Q: The target is a Tat pathway signal sequence domain protein from Lactobacillaceae: MTLKNSLLIGTTALALGMVSGVSKPVNGQAATFSHYIRSHVWIRTTDGTQGGYHDKTTFTNRTATVRDKYLGTQVWRFYNLRKTNSRTYYANFRTINHGKKYPVKIQLRSKNTIWLVHKHFWHLKGNYTGNSNFGAVIFKRA

The starting design is a 66-residue minibinder: MSRREKEEIIDALEFFLELGEIKRARERVRYVLEYRARRRGVTPEEIERMTASELVSLVREIIAEA

Modelled complex:
């Protein structure tokens, strides 16, 4: 049996009919980051800055604390964090309070790898092998 | 190119710049130049010297012309 939430593809039109009269969210349940993600330190590896990678990142229930050698400590916030399966979350993401929100997907790709992916690149599902990790900000477990 | 697509291109570029993903941002600008607007006068070396503001302005200019 596959996961039930993958069976509720909901937004095809319906001319509305009514879709059964029940508006089920098909995109996951309100969530916090898993204990596994929160219990490890993660290092961003896709940083293009001179002199190295961004420094260590730790996750809380709905935030990430990022320690950057040059910019100091920042707290990134994931609003409306929702989990669609054991490895995949969606959120509205901000790097600073009152800053611009970005719709993102956060995926635990393996025990050692997290991807942060802007909505613009969501259609590149899973198959990054040809062009690898195009569009993903990548964190490796320390 | 629709207004939504133009806004999405800028949004993704701003996302990378805000996160300090400068290589991703430059790759995004090159993609826009090469595949969406076919503008070939800007060299890779020029892109590498641009500030975040210059990268956004360049892409906005190119998209507005399309």
């Amino acid at each position: 049996m596959t996961l039930k939430n993958s069976l509720l593809i909901g937004t095809t039109a319906l001319a509305l009919g009514m879709v059964s009269g029940v508006s089920k969210p098909v995109n996951g349940q309100a969530a916090t980051f898993s204990h596994y993600i929160r219990s490890h330190v993660w290092i961003r590896t896709t940083d293009g800055t001179q002199g190295g990678y961004h420094d260590k990142t730790t996750f809380t229930n709905r935030t990430a604390t990022v320690r950057d050698k040059y910019l100091g400590t920042q707290v990134w916030r994931f609003y409306n964090l929702r989990k669609t399966n054991s490895r995949t979350y969606y959120a509205n993401f901000r790097t600073i309070n009152h800053g611009k929100k970005y719709p993102v997907k956060i995926q635990l790709r393996s025990k050692n790898t997290i991807w942060l992916v802007h909505k613009h690149f969501w259609h590149l599902k899973g198959n990054y092998t040809g062009n690898s990790n195009f569009g993903a900000v990548i964190f490796k477990r320390a | 190119m629709s207004r939504r697509e133009k806004e999405e291109i800028i949004d993704a570029l701003e996302f990378f710049l805000e996160l300090g993903e400068i290589k991703r941002a430059r790759e995004r600008v090159r993609y826009v130049l090469e595949y969406r607007a076919r503008r070939r006068g800007v060299t890779p070396e020029e892109i590498e010297r641009m500030t975040a503001s210059e990268l956004v302005s360049l892409v906005r200019e190119i998209i507005a012309e399309a």

Where do they meet?

A: The binder's first helix lies across target strands bearing Phe93, Tyr102, His118 and Val137, beside helical His120 and Phe121. The binder's next loop and second helix extend the interface. All structures and binding effects here are computed estimates, untested by experiment. Each design is compared with its parent, the best design so far.

Q: With E14A and E18D, is predicted binding tightened or loosened?

A: Seemingly neither, so the parent stays. Binder position 14 trades a salt bridge with target Lys100 for packing and a backbone hydrogen bond with target Tyr102. The binder's shorter Asp18 still reaches that tyrosine but loses target Thr95. Gains and losses may cancel.

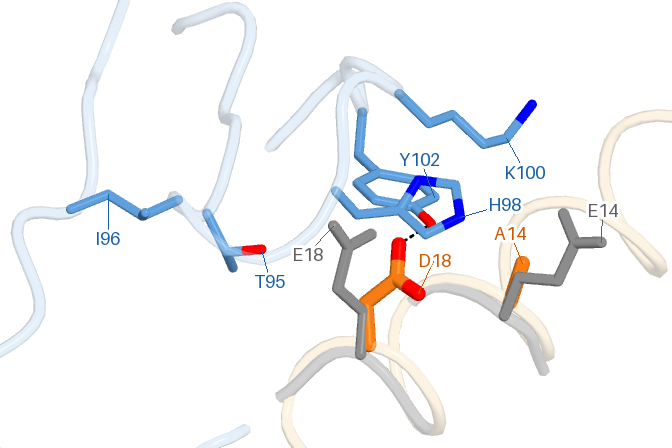
E14A and E18D near target Thr95, Lys100 and Tyr102, with old side chains gray, new ones orange and target residues blue. Here and below, any dashes link polar atoms that lie close in one sampled model; only those that persist from model to model count as bonds in the text.

Q: Do D11S and I63V reduce binding?

A: No, they are predicted to increase it, and both carry forward. Binder Ser11 keeps the hydrogen bond to target His118 while giving up aspartate's packing and its salt bridge to target Lys100. Binder Glu14 now meets target Tyr102. A small, neutral side chain may fit better, though I63V, which makes no lasting target contact, could contribute.

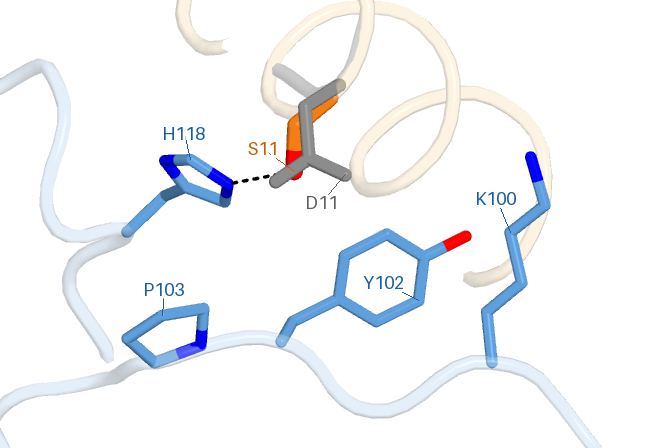
D11S beside target Lys100, Tyr102 and His118.

Q: Is R28L expected to enhance or reduce affinity?

A: It is expected to enhance it, and this becomes the parent. Binder Leu28 lacks arginine's hydrogen bonds to target His120 and Asn133 but still rests against target Phe121. Binder Ile9, Leu19 and Arg24 gain contact with target His120, Val137 and Gly135, respectively. A compact hydrophobic group probably suits the neighboring aromatic ring better than a long, charged one.

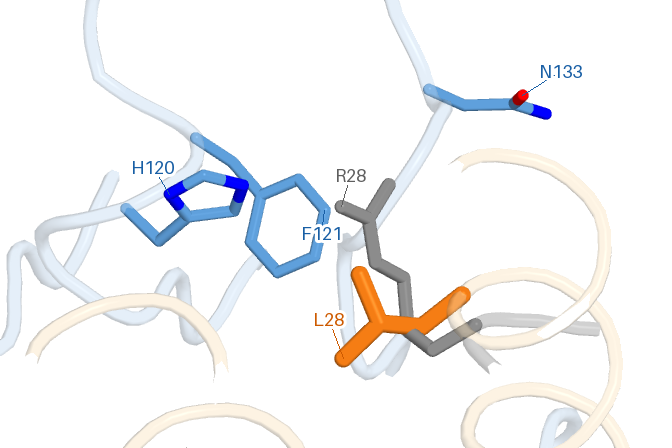
R28L beside target His120, Phe121 and Asn133.

Q: Does the E8D variant bind less or more avidly than the parent?

A: About equally, by prediction, so the parent stands. Binder Glu8 lies against target His120, whereas the shorter aspartate only grazes it and target His118. That packing appears to matter little.

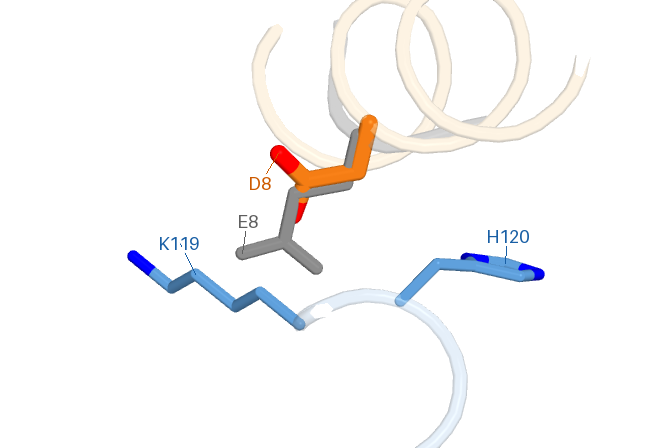
E8D near target Lys119 and His120.

Q: Do I9V, E18D and I22F tighten or loosen binding?

A: They loosen it in the model and are dropped. Binder Val9 still meets target His120, but binder Asp18 loses target Thr95, and binder Phe22 loses target Gly48. Binder Tyr31 also leaves target Leu124. Since E18D was tolerated alongside E14A, it cannot simply take the blame.

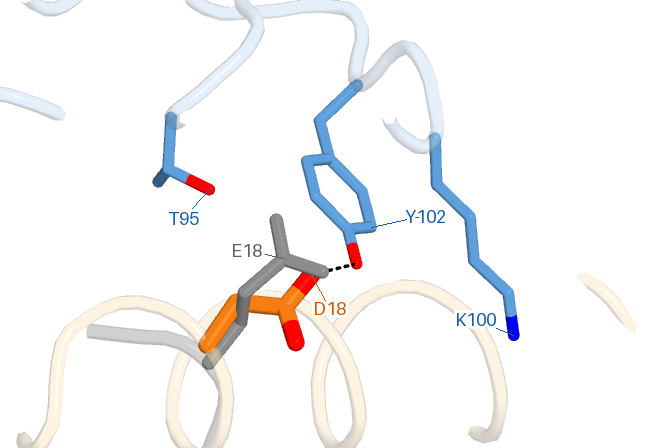
E18D near target Thr95, Lys100 and Tyr102.

Q: Do A12L, F16M and L28F reduce binding?

A: Yes, predicted binding falls, and the parent stays. The binder shifts: its Leu12 loses the backbone hydrogen bond to target His118, and none of the substituted residues retains contact with target Phe121. New contacts with target Leu124 and Phe134 apparently fail to compensate. Alanine's space may be too tight for leucine.

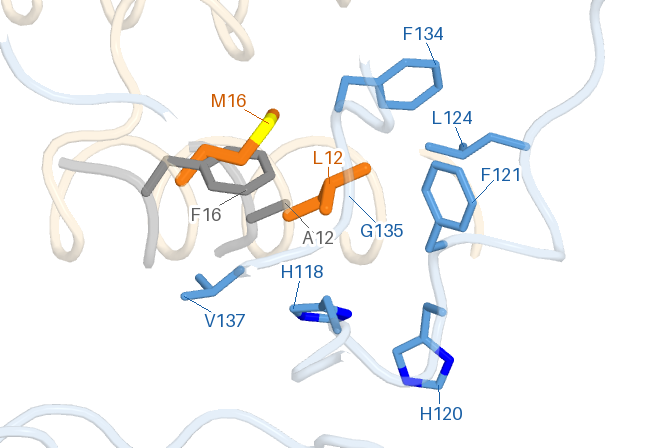
A12L and F16M among target His118, Phe121, Leu124 and Phe134.

Q: Are F16I, E27Y and Y31I expected to enhance or reduce affinity?

A: They are expected to reduce it sharply and are discarded. In a shifted pose, binder Ile16 only brushes target Phe121 and Gly135, and binder Ile31 scarcely reaches target Tyr128. Binder Tyr27 gains target Thr129 and Phe134, but the isoleucines probably cannot cover the surfaces that the rings did.

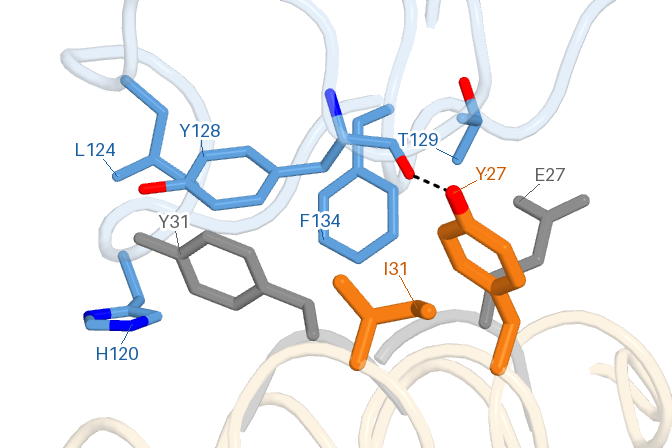
Y31I and E27Y near target Tyr128, Thr129 and Phe134.

Q: Does the E8N variant bind less or more avidly?

A: About equally in the model, leaving the parent unchanged. Like aspartate, binder Asn8 only skims target His118 and His120, suggesting that neither glutamate's length nor its charge is essential.

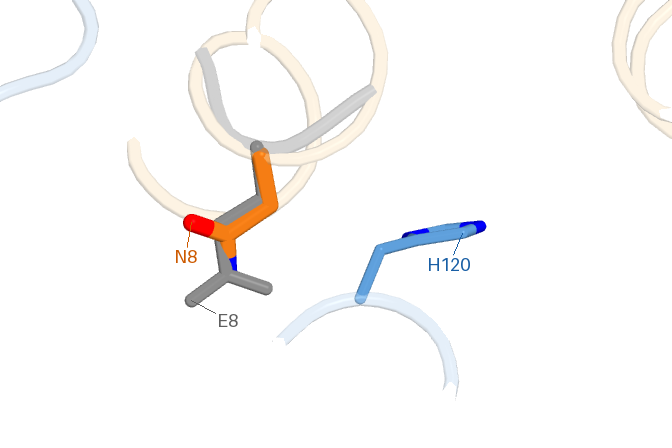
E8N beside target His120, with the old binder laid onto the new pose.

Q: With E8P, S11E and Y35L, is binding tightened or loosened?

A: Greatly loosened, the prediction suggests, so none is kept. Binder Glu11 adds packing, but binder Ala12 loses its backbone hydrogen bond to target His118, and binder Leu35 loses target Tyr128. Proline lacks a backbone amide hydrogen and may disturb the first helix, though its effect is not isolated.

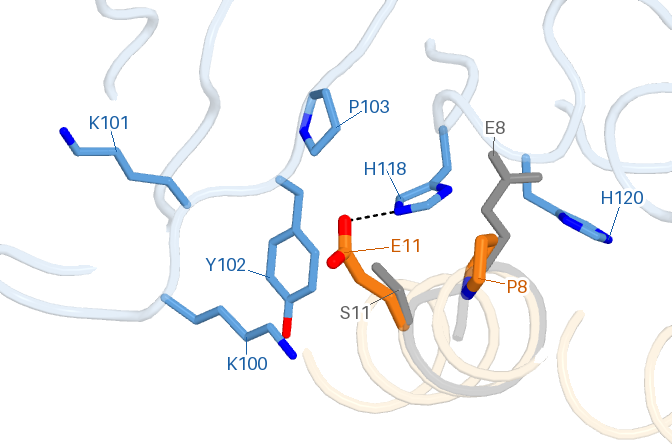
S11E and E8P near target Lys100, Tyr102, His118 and His120, with the old binder laid onto the new pose.

Q: Do E14R, F16L and R24S reduce binding?

A: Yes, computed binding weakens, and the parent remains. Binder Arg14 puts a positive charge beside target Lys100, ending the salt bridge. Binder Leu16 loses target Val137, and binder Ser24 loses the hydrogen bond to target Ala136's backbone. Any of these could matter.

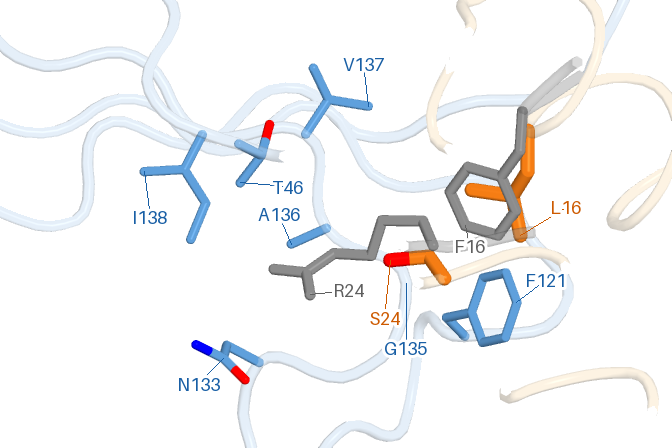
R24S and F16L near target Phe121, Gly135, Ala136 and Val137.

Q: Are I22M, A37G and A52P expected to enhance or reduce affinity?

A: They are expected to enhance it, and all three carry forward. The contacts do not explain why: none of the new residues steadily touches the target, and contacts with target Gly48 and Leu124 disappear. Glycine in a loop and proline in the fourth helix might alter the binder's own shape.

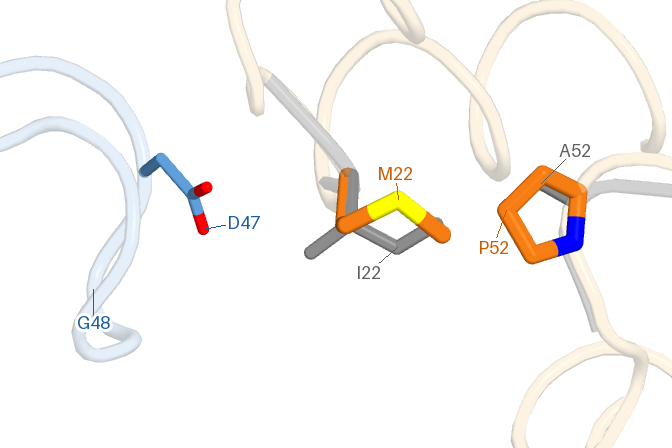
I22M and A52P, shown with target Asp47 and Gly48.

Q: Does a design with F16L, E18N and E21H bind less or more avidly?

A: Far less avidly, by prediction, so it is set aside. Binder Leu16 loses target Gly135 and Val137, and binder Asn18 loses target Thr95. Binder His21 hydrogen-bonds to target Arg44, but glutamate's salt bridge there and its hydrogen bond to target Thr46 are gone. Mostly neutral histidine is probably a poorer partner for arginine.

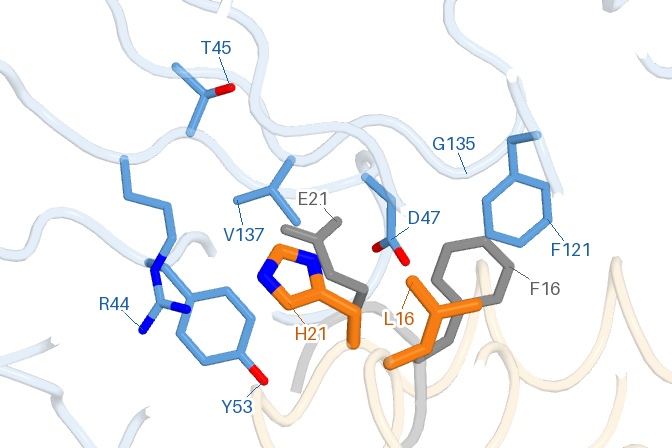
E21H and F16L near target Arg44, Tyr53, Phe121 and Val137.

Q: Do E14Y and F15A tighten or loosen binding?

A: They loosen modeled binding greatly, and neither is kept. Binder Phe15 nestles among target Phe93, Tyr102, Val104, Leu116, His118 and Val137, whereas alanine reaches only the tyrosine. Emptying this largely hydrophobic pocket is the likely cost, although binder Tyr14 also forfeits the salt bridge to target Lys100.

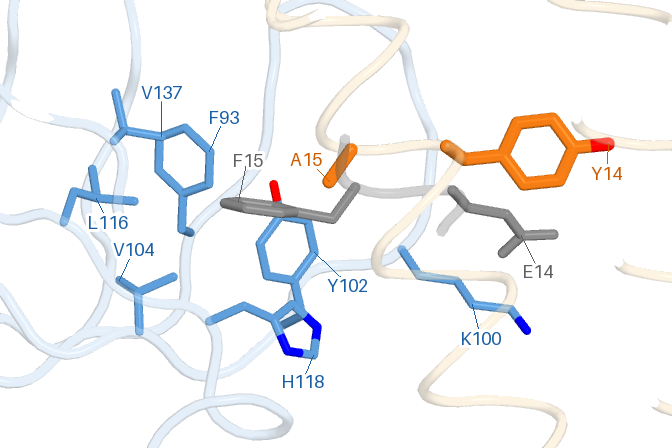
F15A and E14Y among target Phe93, Lys100, Tyr102, Val104 and Leu116.

Q: Do I9Q and S11W reduce binding?

A: Yes, they are predicted to, so the parent holds. Binder Gln9 still touches target His120. Binder Trp11 trades the hydrogen bond to target His118 for one to target Lys101's backbone and leans on target Tyr102, Pro103 and His118. Despite the added contact, its bulk may be unwelcome, or glutamine may replace isoleucine poorly.

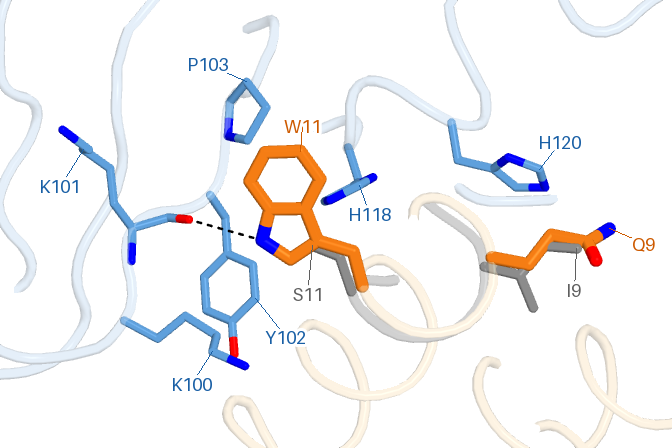
S11W and I9Q near target Lys101, Tyr102, His118 and His120.

Q: Are E18H, R24D and Y31A expected to enhance or reduce affinity?

A: A large reduction is expected, and they are dropped. The pose moves, and binder His18 loses the hydrogen bonds to target Thr95 and Tyr102. Binder Asp24 bonds to the target backbone at Gly135 instead of Ala136, while binder Ala31 has no ring to set against target Tyr128 and Phe134. The losses probably add up.

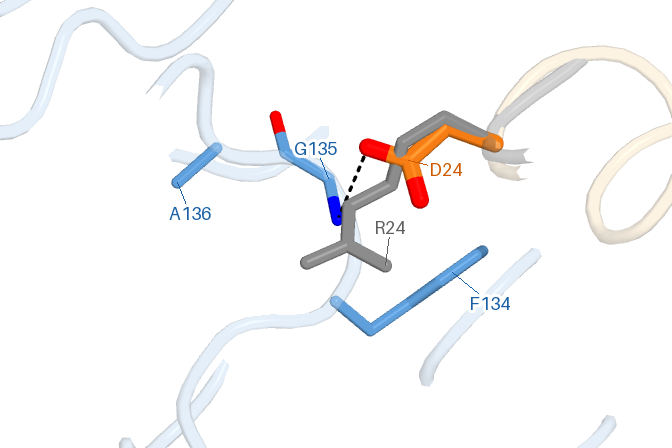
R24D near target Phe134, Gly135 and Ala136, with the old binder laid onto the new pose.

Q: Does a design with E8K, F16K and E21H bind less or more avidly?

A: Far less avidly, as predicted, and the parent stays. No reliable pose emerges, so the new contacts are unknown. Plausibly, lysine is ill suited to the nonpolar patch that binder Phe16 covered, and histidine sacrifices the salt bridge to target Arg44.

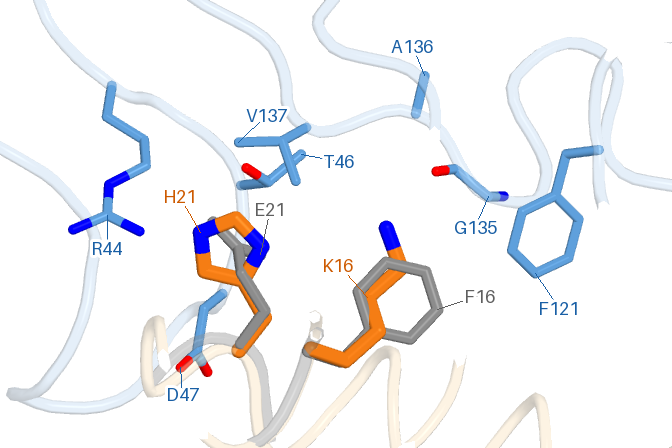
E21H and F16K near target Arg44, Phe121 and Val137, with the variant laid onto the parent's pose.

Q: Which design is best overall?

A: The one carrying D11S, I22M, R28L, A37G, A52P and I63V. Its interface is confidently modeled, and its predicted binding is far better than the starting design's. Its sequence is: MSRREKEEIISALEFFLELGEMKRARELVRYVLEYRGRRRGVTPEEIERMTPSELVSLVREIVAEA

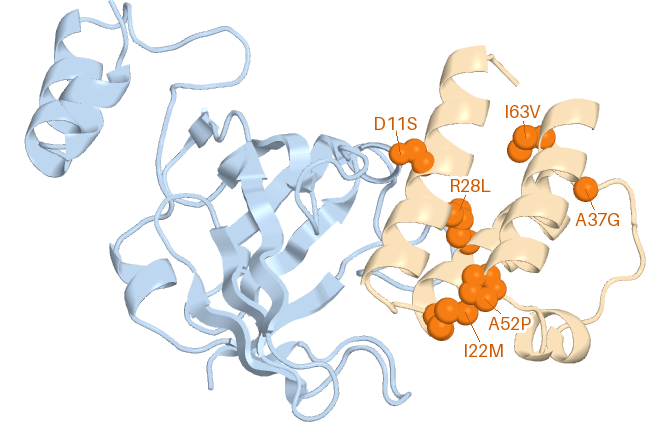
The final complex, with the target pale blue, the binder pale orange and side chains that differ from the start as orange spheres.

Q: What does this target want from a binder?

A: The predictions favor a hydrophobic center: binder Phe15 in the pocket around target Phe93 and Leu116, binder Leu19 against target Trp76, and binder Phe16 and Leu28 against target Phe121. Binder Tyr31 adds a ring beside target Tyr128 and Phe134. Next to target His118, they favor small residues, binder Ser11 and Ala12.

Around that center, they favor polar partners: binder Glu14 and Glu21 for target Lys100 and Arg44, binder Glu18 for target Thr95 and Tyr102, and binder Arg24 for target Ala136's backbone. Binder position 8 tolerates shorter polar residues.

They disfavor removing the rings at binder positions 15, 16 and 31, enlarging 11 or 12, removing the charge at 21, or placing proline at 8. These cautions come from combined substitutions, so each is an inference, and only R28L shows a predicted gain on its own.